# Reading a minibinder interface, change by change

A tyrosine on a helix stands out in a site otherwise rich in charged and polar side chains. It belongs to our target, a DUF1320 domain-containing protein from Oceanospirillaceae.

Target: MSVYASVEELAAVAINGWEELAQFASRNPDVTGVLLEARYRGENTDDEQSAKDDADTALDQLENLLSAVSRYADTYLNQRYRDLVPLAQQYYENTGLPYAVAVIALGRIYGLKQDDDMRKTIKAQEDYLRDLASGKASLDYTQPTTPDEPGRMTVSSRPSAFDMTGYDS

Starting minibinder: MSREELLKKLRVVARAMRILFRQFMKAAEKARDSGDPEEFEEYMEFYVSRMERLAERFEHLLKKLERLR

A model of the two together, with the target as the first chain:
Amino acid sequence: MSVYASVEELAAVAINGWEELAQFASRNPDVTGVLLEARYRGENTDDEQSAKDDADTALDQLENLLSAVSRYADTYLNQRYRDLVPLAQQYYENTGLPYAVAVIALGRIYGLKQDDDMRKTIKAQEDYLRDLASGKASLDYTQPTTPDEPGRMTVSSRPSAFDMTGYDS
Amino acid sequence: MSREELLKKLRVVARAMRILFRQFMKAAEKARDSGDPEEFEEYMEFYVSRMERLAERFEHLLKKLERLR
């Protein structure tokens, strides 16, 4: 199943980045943001094995959260994009969807302690999903049958999306 | 764990505490200017609980650093 935002994208929207994610995804105080990011990137560290294992568990929990929010987004996407759901990377990567999923997931991490500014930010992303469902907004993806090989900007790109690089994702 | 690695982790947590404190000060000014005590209380609870968790991690790492002596 496609997950429309990565843990890295989730960290990018969190106020304190990886440290915030570590704080919420693990009770183990040895699972710092430094360790969590290193485990996400596959980097070696001199941490105890139990901390590394707990960091991996925390990453799994964050990925499960992002997957759950992606399935929540699918309930809106199914109204107008059913034939594409769950979206392959090319259909979501250059749209507003990764940011929307990351922000909504962050809201679930903060839970009942959301302040008013955060609630408004989350609501704006849920409004985006509702707008996708109603047709007031659309996924602005690059068509999958482009004559040129992927990995460069296409002449058919939409203004709000950039397909500017090679096959690298 | 090496002393250098513990110091790096302590600096990251300390930076996180400083960032969170700045966000708290901004939220408090906004709530004071709005005059809405419910909004202020929500901001206080959100930031105080986060700060407490960072302080616990900072203290934990500091104790580990002290044991390397």

Every structure here, and every gain, loss or tie, is a computational estimate, with nothing measured. We compare each variant with the parent sequence, the best design so far. All changes are in the 69-residue binder: those at positions 5 to 30 lie in its first helix, those at 42 to 64 in its second.

## Lysine 9 to phenylalanine, glutamate 42 to arginine, lysine 64 to arginine

Q: Lys9 lies against target Val34 and pairs with Asp47, Glu42 grazes target Arg119, and Lys64 pairs with target Asp30. Gain, loss or no change?

A: A large predicted loss. No reliable pose emerges, though losing Lys9's salt bridge may contribute.

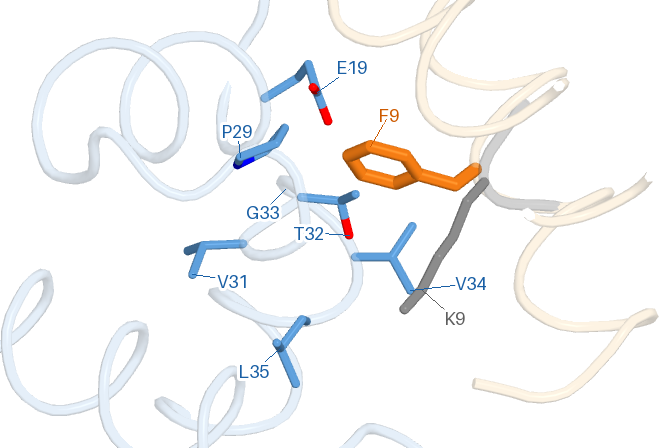
Lysine 9 to phenylalanine, overlaid on the parent's pose near target Val34, with the old side chain gray, the new orange and target residues blue. Only one of the repeated predictions is pictured each time, with dashes for its possible hydrogen bonds; some don't hold up in repeat predictions, and the text doesn't count them.

## Lysine 9 to glutamate, glutamine 23 to methionine, arginine 53 to tyrosine

Q: Lys9 pairs with target Asp47, binder Gln23 brushes target Ile15, and Arg53 rests on target Gln23 and Phe24. Do these changes cost us binding?

A: Yes, heavily, the prediction says. The pose is uncertain; repulsion between Glu9 and target Asp47 is one possible cause.

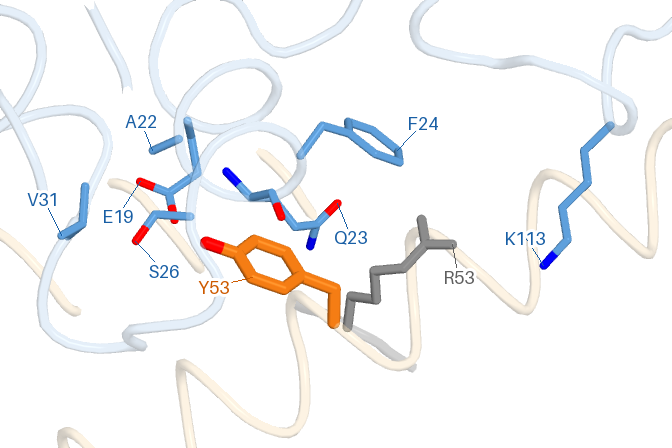
Arginine 53 to tyrosine, overlaid on the parent's pose near target Gln23 and Phe24.

## Glutamine 23 to arginine

Q: Binder Gln23 only skims target Ile15. Could arginine boost binding?

A: Yes, predicted binding improves. Arg23 packs against Ile15, perhaps helped by its longer reach, and binder Tyr43 gains contact with target Gln114. This becomes the parent sequence.

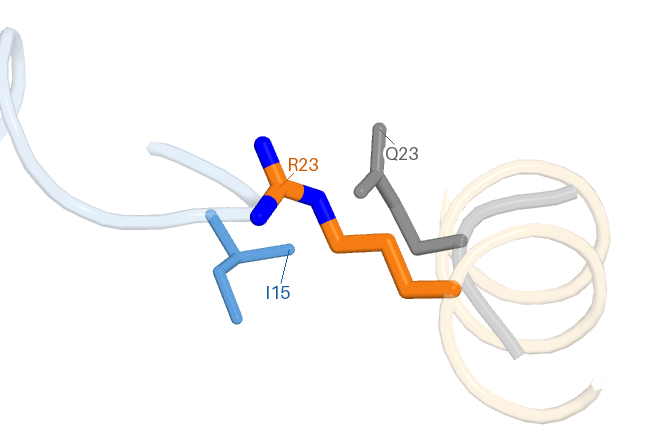
Glutamine 23 to arginine beside target Ile15.

## Isoleucine 19 to asparagine, tyrosine 43 to leucine, histidine 60 to lysine

Q: Ile19 grazes target Ile15 and Asn16. Tyr43 contacts target Gln114, Asp115, Asp116 and Arg119, and His60 meets target Pro29 and Asp30. Tighter or looser?

A: Looser, as modelled. Asn19 hydrogen-bonds to both neighbours and Lys60 pairs with Asp30, while Leu43 keeps only Asp115. New polar contacts evidently need not bring a net gain.

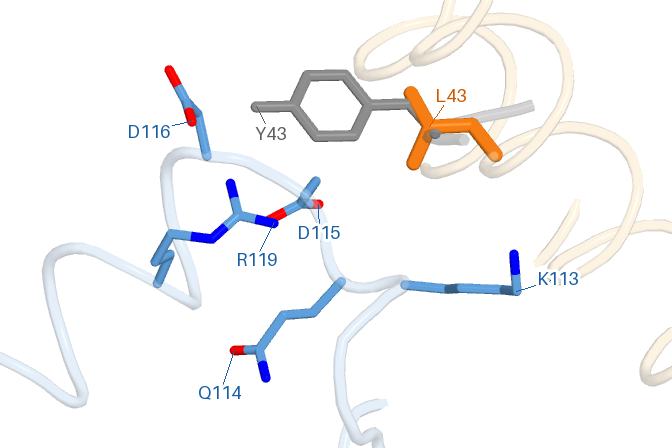
Tyrosine 43 to leucine near target Gln114, Asp115, Asp116 and Arg119.

## Isoleucine 19 to glutamine, phenylalanine 46 to leucine, histidine 60 to isoleucine

Q: Ile19 skims target Asn16, Phe46 nestles against target Tyr110, Lys113 and Met118, and His60 hydrogen-bonds to target Asp30. What happens to affinity?

A: Predicted affinity falls sharply, with no dependable pose. Losing either ring could contribute.

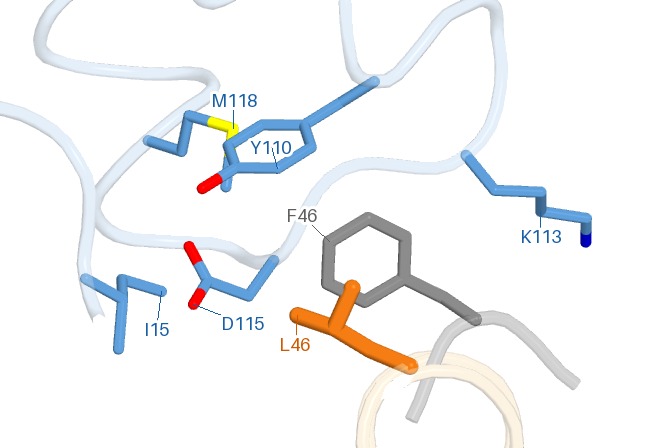
Phenylalanine 46 to leucine near target Tyr110, Lys113 and Met118.

## Glutamate 5 to aspartate, lysine 30 to alanine, phenylalanine 46 to tyrosine

Q: Glu5 has no steady partner, Lys30 pairs with target Asp116 and Asp117, and Phe46 meets target Tyr110, Lys113 and Met118. True or false: these changes favor binding.

A: False; predicted binding weakens. Asp5 sits near the like-charged target Asp46, Ala30 loses the salt bridges, and Tyr46 keeps only Lys113. Any of these could hurt.

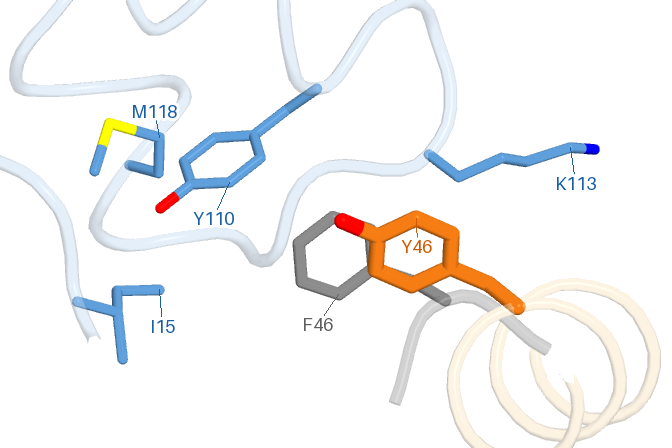
Phenylalanine 46 to tyrosine near target Tyr110, Lys113 and Met118.

## Isoleucine 19 to phenylalanine, lysine 26 to arginine, phenylalanine 46 to glutamine

Q: Ile19 brushes target Ile15 and Asn16, Lys26 has no stable contact, and Phe46 leans on target Tyr110. Gain, loss or no change?

A: A large computed loss. Phe19 and Arg26 find little to touch. Gln46 hydrogen-bonds to the backbone of target Lys113 but leaves Tyr110 and Met118, probably a poor trade for nonpolar packing.

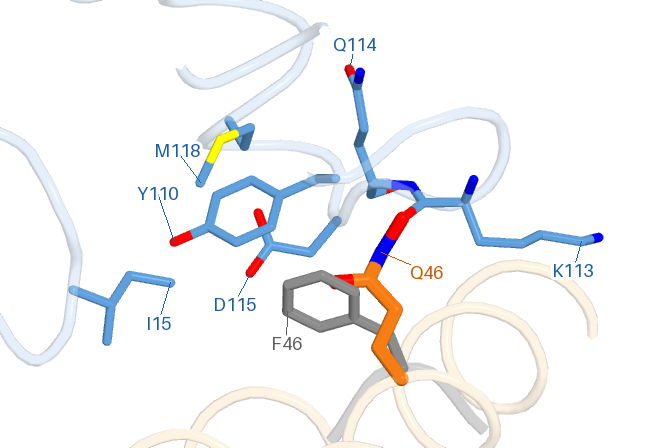
Phenylalanine 46 to glutamine near target Tyr110, Lys113 and Gln114.

## Lysine 9 to glutamine

Q: Lys9 touches target Val34 and pairs with Asp47. Does glutamine cost us anything?

A: Yes, much predicted binding is lost, and the pose becomes unreliable. This lone change suggests that positive charge near Asp47 matters.

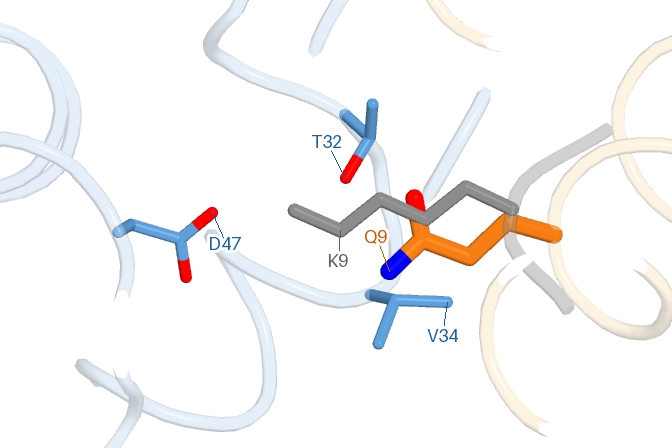
Lysine 9 to glutamine near target Thr32, Val34 and Asp47.

## Glutamate 5 to arginine, lysine 9 to histidine, tyrosine 47 to methionine

Q: Glu5 lacks a steady partner, Lys9 pairs with target Asp47, and binder Tyr47 hydrogen-bonds to target Asp115. Could these changes boost binding?

A: No, predicted binding stays about level. Arg5 takes over the salt bridge and His9 hydrogen-bonds to target Thr32 and Asp47, while Met47 loses Asp115. Arg5 may be compensating for the missing lysine.

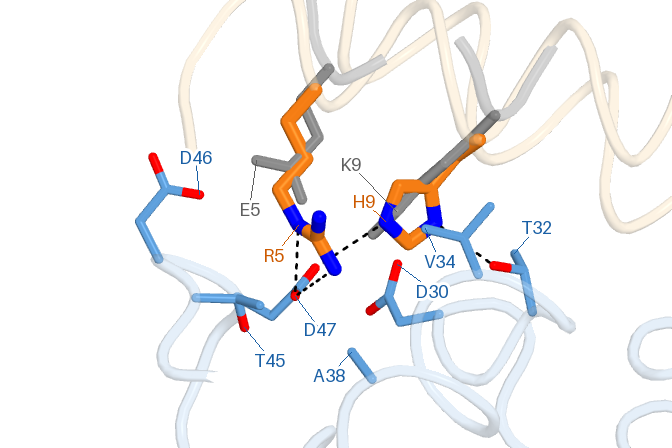
Lysine 9 to histidine and glutamate 5 to arginine near target Thr32, Val34 and Asp47.

## Tyrosine 43 to tryptophan

Q: Tyr43 lies on target Gln114 and Asp115 and hydrogen-bonds to Arg119 and the Asp116 backbone. Is the variant tighter or looser?

A: Neither; modelled affinity roughly matches the parent's. Trp43 makes no steady contact, while binder Arg50 gains packing on target Tyr110. Tyr43's contacts seem dispensable.

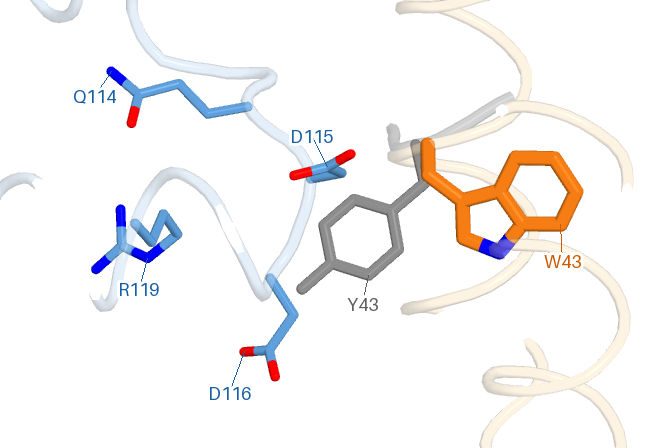
Tyrosine 43 to tryptophan near target Gln114, Asp115, Asp116 and Arg119.

## Alanine 16 to proline, phenylalanine 46 to glutamate, leucine 54 to serine

Q: Ala16 makes a backbone hydrogen bond to target Asn16, Phe46 rests on target Tyr110, and Leu54 on target Gln23. What happens to affinity?

A: Computed affinity falls steeply. Ser54 hydrogen-bonds to Gln23, but Pro16 loses the backbone bond and Glu46 hardly reaches Tyr110. Proline may also distort the helix.

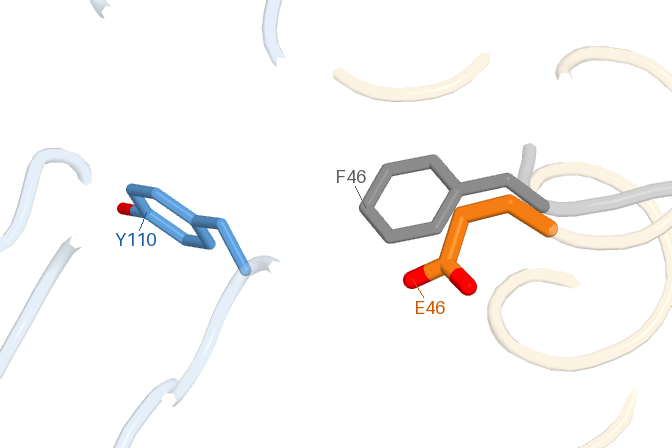
Phenylalanine 46 to glutamate near target Tyr110, with the parent overlaid on the variant's pose.

## Histidine 60 to arginine

Q: His60 lies against target Pro29 and hydrogen-bonds to Asp30. True or false: arginine favors binding.

A: False; predicted binding drops greatly, leaving no trustworthy pose. Lysine here kept a pose, so arginine's shape seems a likelier problem than its charge.

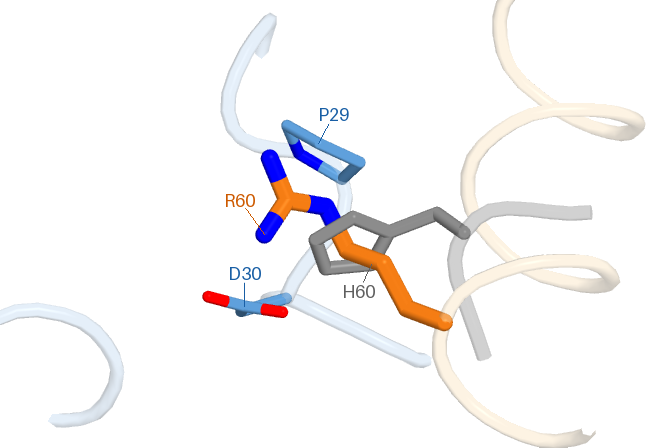
Histidine 60 to arginine near target Pro29 and Asp30.

## Alanine 27 to asparagine, glutamate 42 to aspartate, leucine 54 to arginine

Q: Ala27 grazes target Asp115, Glu42 grazes target Lys113, and Leu54 packs against target Gln23. Gain, loss or no change?

A: A predicted gain. Arg54 hydrogen-bonds to target Asn16 and Gln23 and pairs with Glu20. Asp42 pairs with target Arg119, Asn27 stays marginal, and binder Leu20 settles onto target Ile15 and Asn16. Better charge matching plausibly helps, though we cannot credit one change. All three enter the parent sequence.

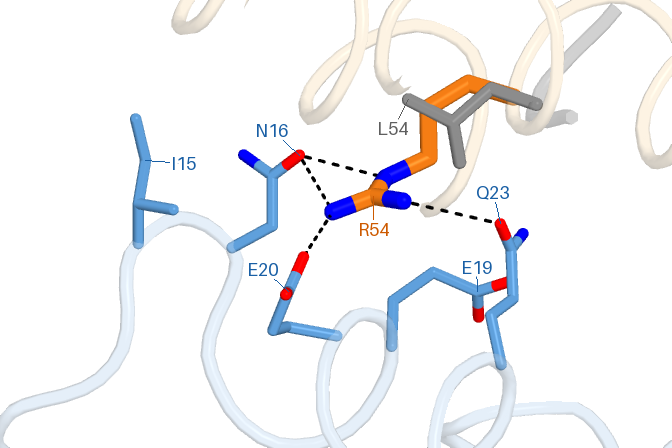
Leucine 54 to arginine near target Asn16, Glu20 and Gln23.

## Lysine 9 to glutamine, valine 12 to serine, arginine 53 to methionine

Q: Lys9 pairs with target Asp47, Val12 sits on target Val34, and Arg53 brushes target Gln23. Do these changes cost us binding?

A: Yes, predicted binding declines. Gln9 hydrogen-bonds to target Thr32 and Met53 packs on Gln23, but the Asp47 bridge disappears and Ser12 scarcely touches Val34, losses that probably outweigh the additions.

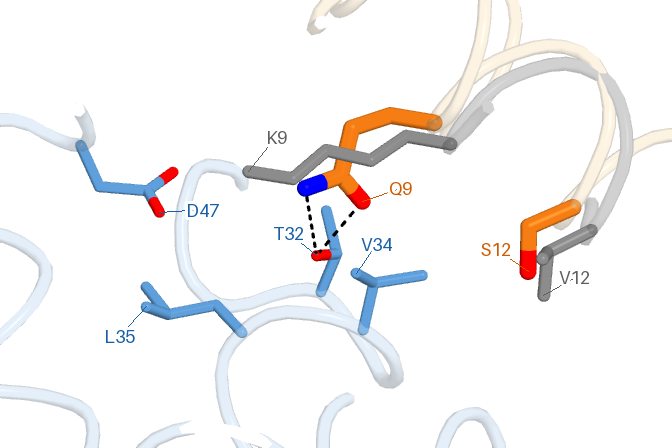
Lysine 9 to glutamine and valine 12 to serine near target Thr32, Val34 and Asp47.

## Histidine 60 to arginine, in the updated parent

Q: His60 still meets target Pro29 and Asp30. Could arginine boost binding here?

A: No, predicted binding falls drastically, again without a credible pose. The compact ring may simply fit this loop better.

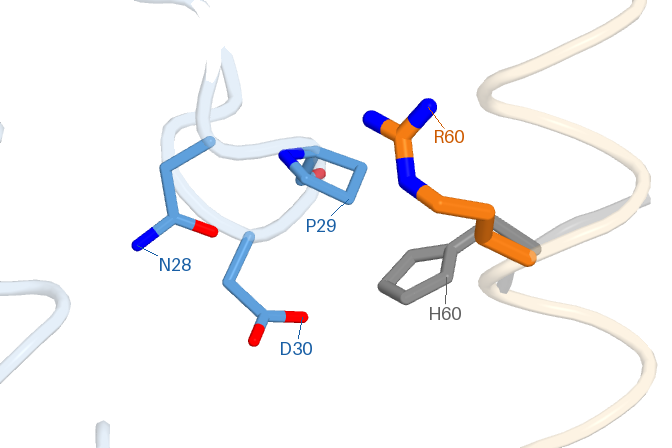
Histidine 60 to arginine, overlaid on the parent's pose near target Pro29 and Asp30.

## Isoleucine 19 to asparagine

Q: Ile19 only skims target Asn16. Is the variant tighter or looser?

A: Far looser, as computed. Asn19 hydrogen-bonds to Asn16, but binder Leu20 loses target Ile15 and Asn16, and Phe46 loses target Tyr110. Isoleucine may help position those neighbours.

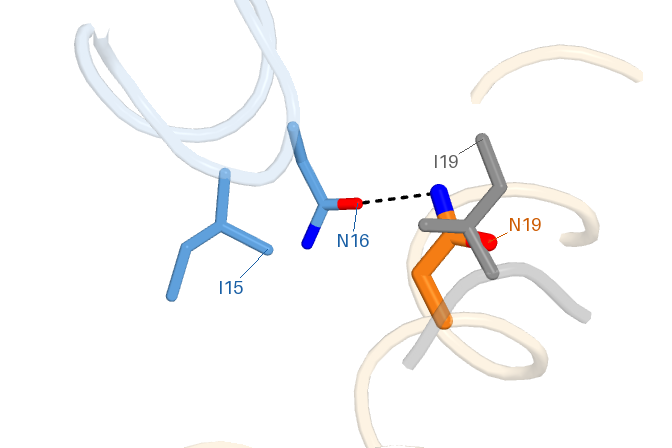
Isoleucine 19 to asparagine near target Ile15 and Asn16.

## Glutamate 5 to tyrosine

Q: Glu5 just reaches target Asp46. What happens to affinity?

A: Predicted affinity holds about steady. Tyr5 packs against target Val34, Thr45, Asp46 and Asp47 and hydrogen-bonds to Asp47. The contacts do not explain why nothing is gained, and the parent sequence stands.

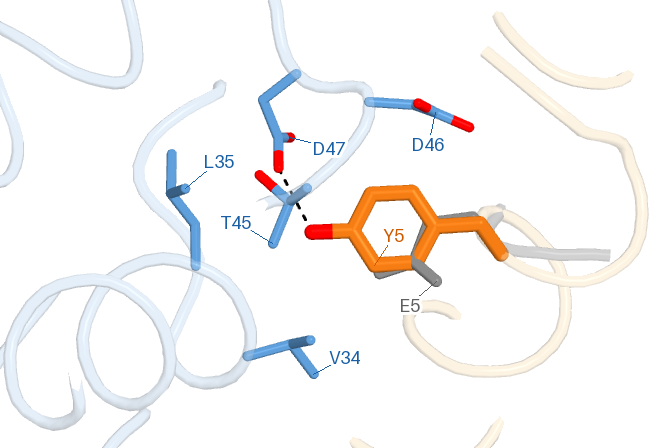
Glutamate 5 to tyrosine near target Val34, Thr45, Asp46 and Asp47.

## What this target wants

The best design carries Arg23, Asn27, Asp42 and Arg54. Its modelled interface is confident, and it is predicted to bind far better than the start.

Final sequence: MSREELLKKLRVVARAMRILFRRFMKNAEKARDSGDPEEFEDYMEFYVSRMERRAERFEHLLKKLERLR

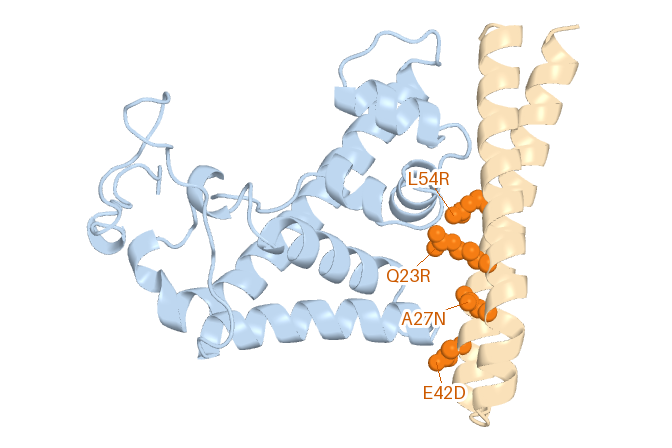
The final complex, with the target pale blue, the binder pale orange and side chains that differ from the start as orange spheres.

The predictions favor positive side chains facing the target's acids: binder Lys9 at Asp47, Arg54 at Glu20, Lys30 at Asp117 and Lys64 at Asp30, with binder Asp42 answering target Arg119. Of these, only Lys9 is tested alone.

They also favor close packing: binder Arg23 and Leu20 on target Ile15, Val12 on target Val34, and Phe46 on target Tyr110, although Phe46 only ever changes alongside other residues. Binder His60 suits the target's Pro29 and Asp30, and Ile19 is worth keeping despite its faint contact. Positions 5 and 43 have room for variation.

The predictions argue against arginine at binder position 60, asparagine at 19, leaving target Asp47 without a positive partner, and trading nonpolar packing for a new hydrogen bond.